The binder covers a surface of the DUF7336 domain-containing protein from Nitrospirillum that includes a β-strand, the loop after it and the partly helical tail of the chain. The binder is a nanobody, numbered sequentially along its chain rather than by an antibody scheme.

Target sequence: MNTVYLLYHCYSTEYGENQKMIGVFSDYGKCQHAIEEISDKPGFVDHIDGFNIVEIPMDKTKSDFYLTLIED

Starting nanobody: QVQLQESGGGLVQAGGSLRLSCAASGSDSSLKMMDWDRQAPGKQRELVATISKNGRTFYADSVKGRFTISRDNAKNTVYLQMNSLKPEDTAVYYCNAIEEKSRFYFVLYWGQGTQVTVSS

All structures and effects here are computed, by comparing modelled interfaces, and none is measured. Each variant is made from the baseline, the best design up to that point, and compared with it.

## Position 105

Problem: What does the swap Y105→F do in the binder's CDR3?

Solution: Predicted affinity decreases. In the baseline, Y105 lies against the target's Y5, Y28, I53 and E55, and hydrogen bonds to E55. Phenylalanine keeps the ring but lacks the hydroxyl, which suggests that this polar group matters. The variant has no reliable modelled pose, so its own contacts are unknown. The baseline stays.

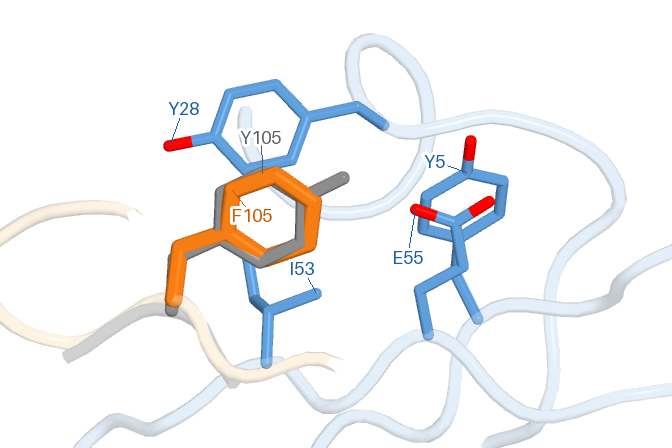
Y105→F beside target Y5, Y28, I53 and E55, with the old side chain in gray, the new one in orange and target residues in blue. Here and below, any dashes link polar atoms that lie close in one sampled model; the text goes by what most predictions agree on, which may be fewer bonds.

## Positions 55 and 105

Problem: How does the binder fare with G55→N in CDR2 and Y105→N in CDR3?

Solution: There is a large decrease in predicted affinity, and the variant is dropped. Binder G55 only grazes the target's D72, whereas Y105 has several partners. Asparagine can hydrogen bond but cannot replace a broad aromatic face. That is a plausible cause, though the pose is uncertain and either swap could contribute.

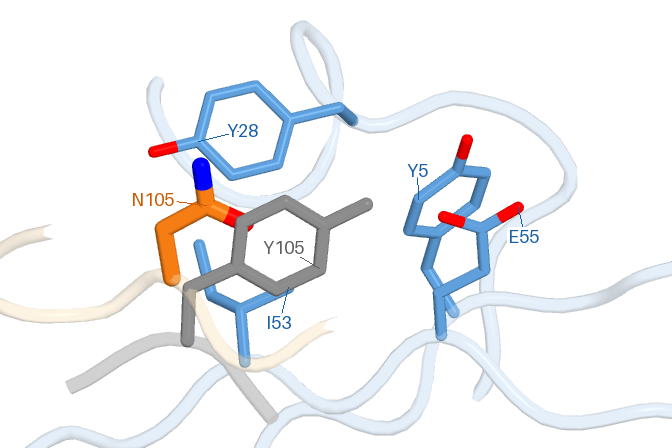
Y105→N with target Y5, Y28, I53 and E55.

## Position 106

Problem: What follows from F106→M in CDR3?

Solution: Predicted affinity decreases, so F106 stays. Its backbone hydrogen bonds to the target's I53 and E55, as neighbouring strands do in a sheet, and it rests against N52, V54 and L69. Flexible methionine may fill this space less well than a flat ring, but no dependable pose is available to check that.

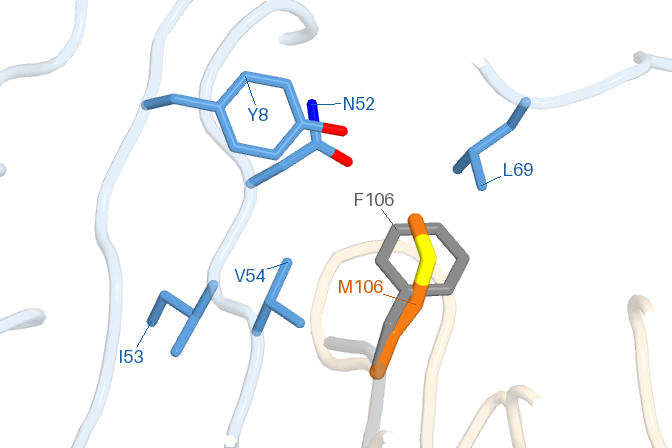
F106→M among target Y8, N52, I53, V54 and L69.

## Positions 35 and 58

Problem: What is the effect of D35→N in CDR1 together with F58→I in CDR2?

Solution: The pair decreases predicted affinity and is set aside. Binder D35 forms a salt bridge with the target's K62, which neutral asparagine cannot do, while F58 has no consistent contact in this baseline. The missing charge is the likelier cause, but the swaps are not separated and the variant's placement is doubtful.

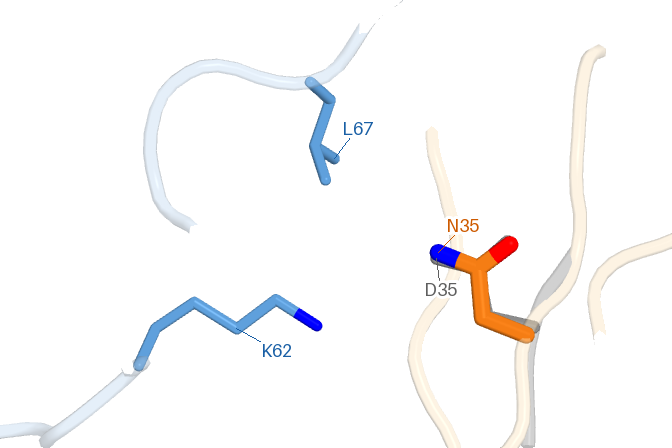
D35→N near target K62 and L67.

## Positions 52 and 103

Problem: What happens with S52→L in CDR2 and R103→D in CDR3?

Solution: Predicted affinity decreases, leaving the baseline unchanged. Binder S52 hydrogen bonds to the target's D72, and R103 forms a salt bridge with D49. Leucine has no hydroxyl to offer, and aspartate would put like charges together. Either could be costly, and the model gives no trustworthy pose to tell them apart.

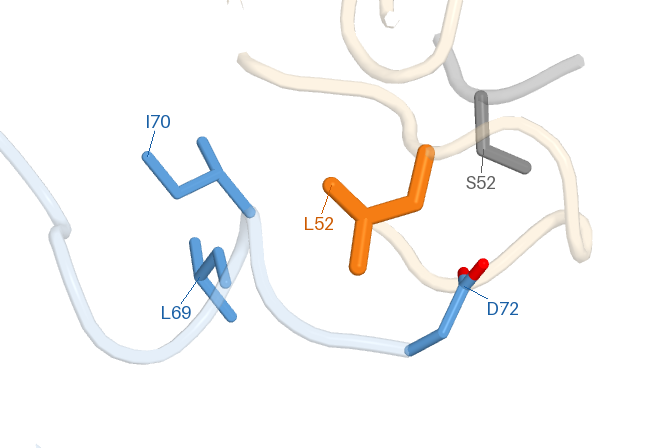
S52→L with target L69, I70 and D72.

## Positions 50 and 52

Problem: How do T50→S and S52→G, both in CDR2, affect the design?

Solution: They decrease predicted affinity, and neither is kept. Binder T50 has no stable partner at this stage, but glycine at 52 removes the hydroxyl that can bond to the target's D72. Trimming both side chains may also loosen the loop. Both ideas are tentative because the pose is unresolved.

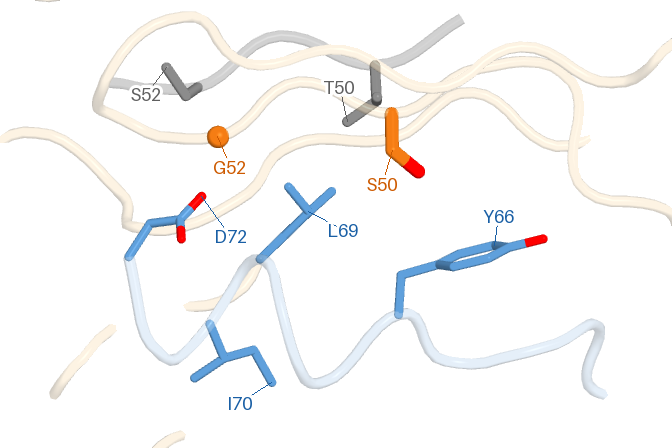
T50→S and S52→G near target Y66, L69, I70 and D72.

## Position 108

Problem: What does L108→A do near the end of CDR3?

Solution: Predicted affinity increases greatly, and this variant becomes the baseline. Alanine keeps leucine's backbone hydrogen bond to the target's E55 and adds contact with F65. Elsewhere, binder M33 gains contact with target L67, D37 with K62, and T50 with L69, while F104 loses its packing against N52 and W110 against T61. The smaller side chain probably lets the target's tail settle more closely against the nanobody.

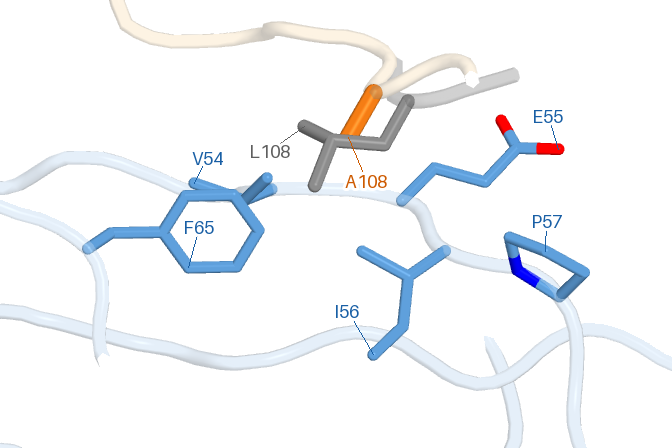
L108→A with target V54, E55, I56, P57 and F65.

## Position 35

Problem: How does the new baseline respond to D35→G in CDR1?

Solution: Predicted affinity decreases sharply, so D35 remains. The salt bridge to the target's K62 disappears and the binder shifts. Its L47 and N96 now meet target F65, and I98 meets Y66, but K32 loses I70 and M33 loses both L67 and I70. This single swap suggests that the aspartate helps hold the binder in position.

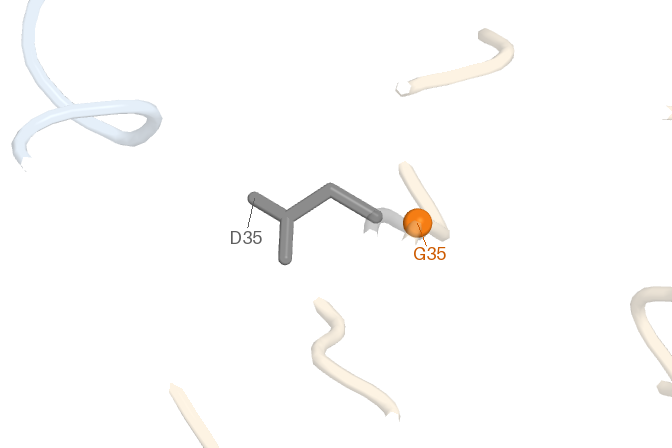
D35→G, with the old binder laid onto the new pose and no target residue close enough to draw.

## Position 53

Problem: What comes of K53→E in CDR2?

Solution: A large decrease in predicted affinity rules it out. Binder K53 has no lasting target contact and the variant cannot be placed with confidence, so contacts do not explain the result. Repulsion from the target's acidic end, E71 and D72, is one possibility.

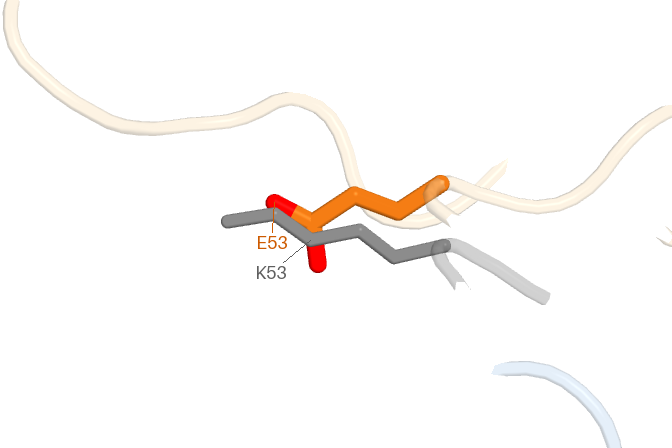
K53→E, with no target residue close enough to draw.

## Position 50

Problem: What does T50→K change in CDR2?

Solution: Predicted affinity decreases, and threonine is retained. Binder T50 sits against the target's L69, whereas lysine only brushes L67 and T68. Binder R56 gains contact with target D72, and F104 with I48 and F51, but K32 loses I70 and M33 loses L67 and L69. A long, charged side chain seems to disturb this mostly nonpolar patch.

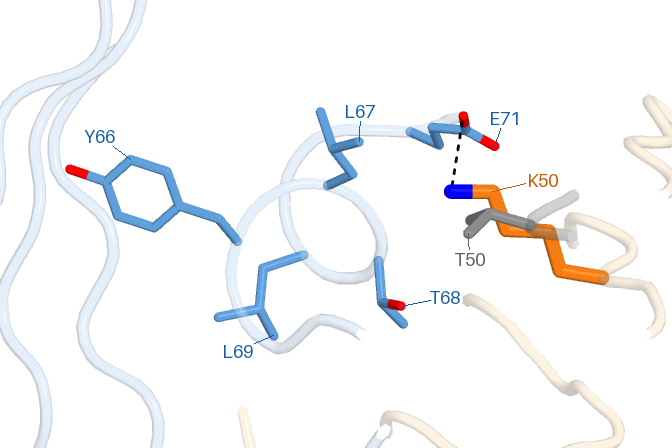
T50→K with target Y66, L67, T68, L69 and E71.

## Positions 106 and 108

Problem: What is the result of combining F106→R and A108→L in CDR3?

Solution: The combination greatly decreases predicted affinity and is discarded. Both positions keep their backbone hydrogen bonds. Arginine bonds to the target's N52 but gives up the ring's packing on N52, V54 and I70. Leucine touches I56 as well as F65, yet binder M33 loses target L67 and D37 loses its packing on K62. Since L108→A alone accounts for the earlier gain, reversing it probably explains part of this loss.

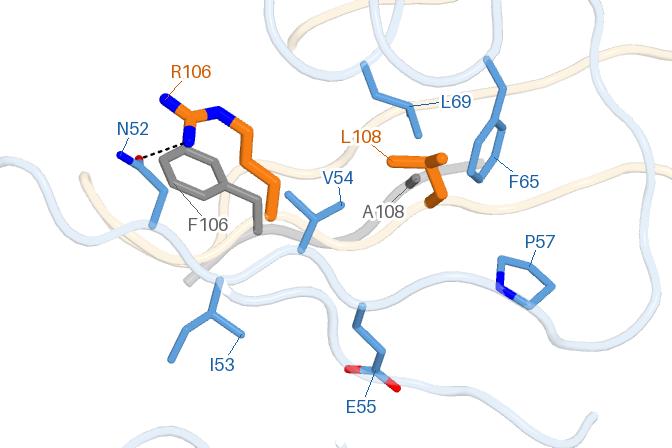
F106→R and A108→L with target N52, I53, V54, E55, P57, F65 and L69.

## Positions 50 and 108

Problem: How do T50→L in CDR2 and A108→I in CDR3 play out?

Solution: Predicted affinity decreases steeply, and the baseline holds. Each larger side chain reaches more of the target: L50 adds Y66, and I108 adds V54 and I56. However, binder M33 loses target L67, and S52 and R56 lose L69. Extra bulk at either site may displace neighbouring contacts, so touching more residues need not mean a better fit.

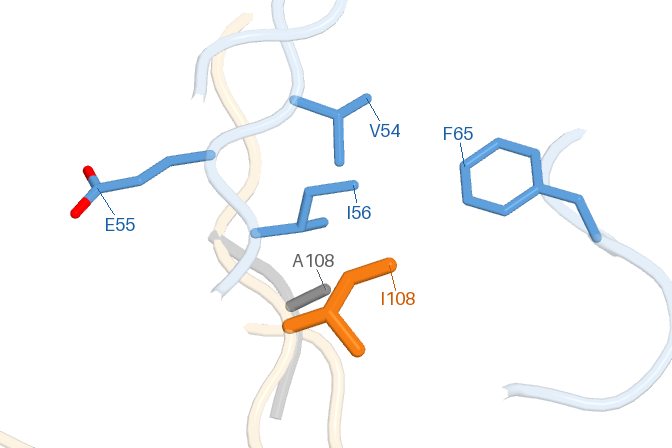
A108→I with target V54, E55, I56 and F65.

## Positions 104 and 106

Problem: What do F104→Y and F106→R do together in CDR3?

Solution: Predicted affinity decreases, so both are left behind. Tyrosine adds a hydrogen bond to the target's D49. Arginine bonds to N52 and touches L69, but again lacks the ring's packing on N52, V54 and I70. Binder K32 also loses target I70, and M33 loses L67. The new hydrogen bonds may not repay the lost packing, though neither swap is tested alone.

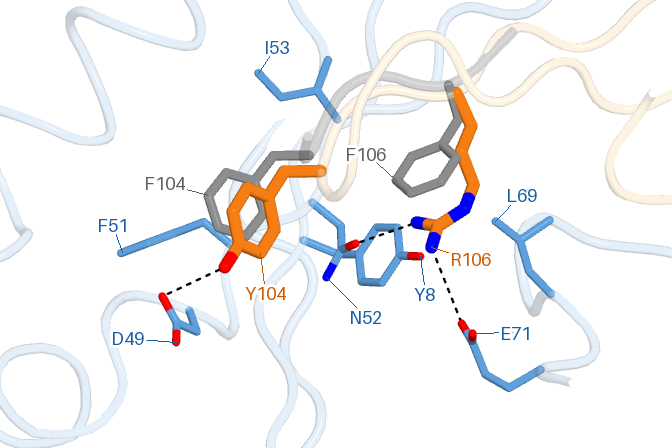
F104→Y and F106→R with target Y8, D49, F51, N52, I53, L69 and E71.

## Position 107

Problem: What happens when CDR3 carries V107→G?

Solution: The decrease in predicted affinity is large, and valine stays. Binder V107 leans on the target's E55 and lies between two residues that pair with the target's strand. Valine favors an extended backbone, while glycine is very flexible, so the swap may weaken that pairing. Without a credible pose, this remains an inference.

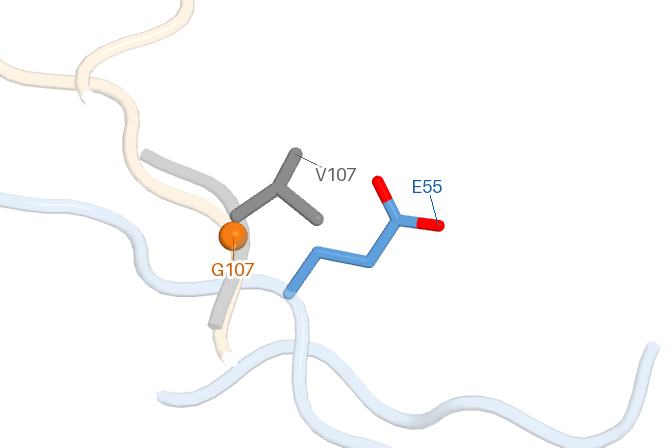
V107→G beside target E55.

## Position 33

Problem: How does M33→I in CDR1 compare with the baseline?

Solution: Predicted affinity increases, making this the new baseline. Methionine touches the target's L67, L69 and I70, while isoleucine here keeps only I70, and binder L47 gains contact with target Y66. The contacts alone do not explain the improvement. A shorter, stiffer hydrophobic side chain may fit the tail more comfortably.

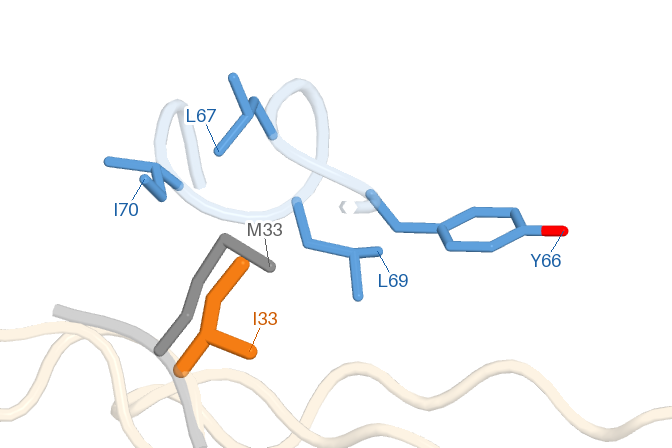
M33→I with target Y66, L67, L69 and I70.

## Positions 98 and 108

Problem: What follows from I98→Q and A108→I in CDR3?

Solution: Predicted affinity decreases by a wide margin, and neither swap is carried forward. In the baseline, binder I98 and A108 both touch the target's F65. Glutamine brings a polar group toward that ring and isoleucine adds bulk. Either might spoil the fit, but the variant's pose is too uncertain to show how.

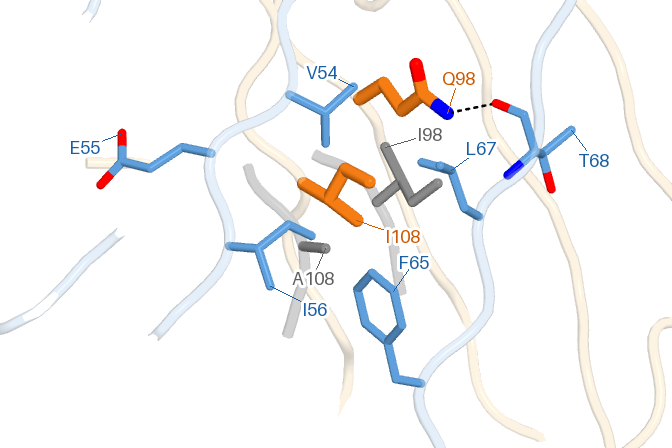
I98→Q and A108→I with target V54, E55, I56, F65, L67 and T68.

## Positions 35 and 58 again

Problem: What is the effect of D35→E in CDR1 with F58→L in CDR2?

Solution: Predicted affinity shows a large decrease, so the baseline stands. Glutamate still forms a salt bridge with the target's K62, and leucine still touches Y66. However, binder D37 loses its own salt bridge to K62, and T50 loses Y66. The longer acid may upset the arrangement around the lysine, or the missing ring may weaken packing around Y66.

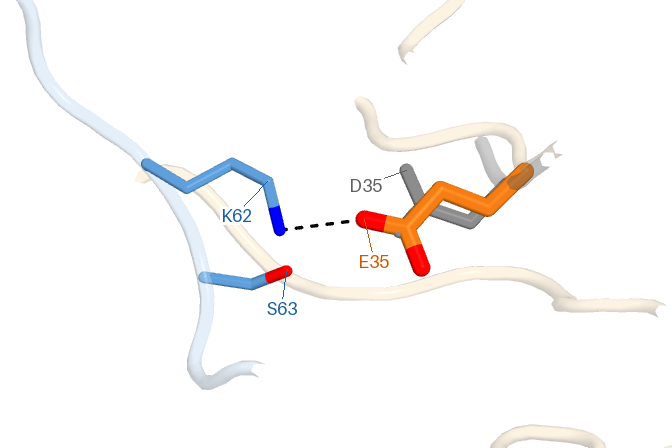
D35→E with target K62 and S63.

## Positions 104 and 106 again

Problem: How does the design fare with F104→H and F106→Y in CDR3?

Solution: Together they increase predicted affinity, and both are kept. Histidine gives up packing on the target's D49 but hydrogen bonds to N52 and the backbone of F51. Tyrosine preserves phenylalanine's contacts with N52 and I70, and both positions keep their backbone pairing. The visible gain is at 104, but the credit belongs to the pair because neither swap is isolated.

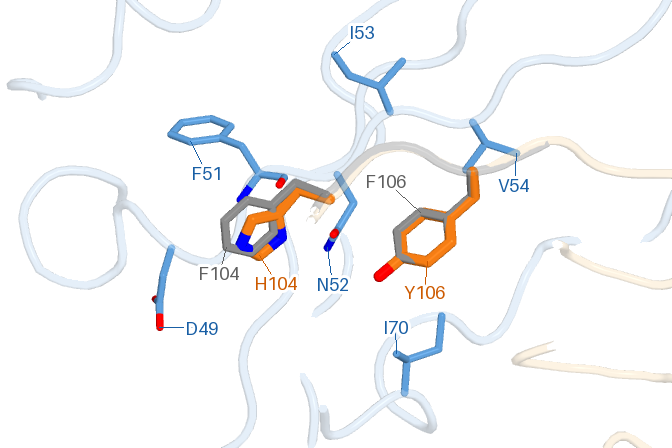
F104→H and F106→Y with target D49, F51, N52, I53, V54 and I70.

## What the predictions favor

The best design carries M33→I, F104→H, F106→Y and L108→A. Its predicted affinity is far higher than the starting nanobody's, and its interface is modelled with confidence.

Final nanobody: QVQLQESGGGLVQAGGSLRLSCAASGSDSSLKIMDWDRQAPGKQRELVATISKNGRTFYADSVKGRFTISRDNAKNTVYLQMNSLKPEDTAVYYCNAIEEKSRHYYVAYWGQGTQVTVSS

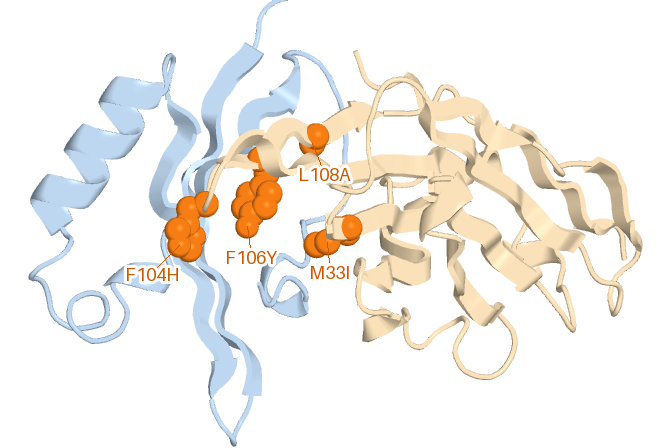
The final complex, with the target in pale blue, the binder in pale orange and side chains that differ from the start as orange spheres.

The predictions favor a CDR3 that pairs as a strand with the target's I53 and E55, through the backbone of binder positions 104, 106 and 108. Along it, they prefer tyrosine at 105, an aromatic ring at 106, valine at 107 and a small alanine at 108. Histidine suits 104, at least alongside Y106.

The target's K62 is best met by the binder's short acids D35 and D37, with framework residues R45 and W110 supporting the same loop. The target's tail, from F65 to I70, suits compact I33 and T50, with I98 against target F65 and F58 against target Y66.

The models argue against bulk at binder positions 50 and 108, glycine at 35 or 107, an acid at 53, and trading the rings at 105 and 106 for non-aromatic side chains. Added contacts are not favored when they come at the cost of the surrounding fit.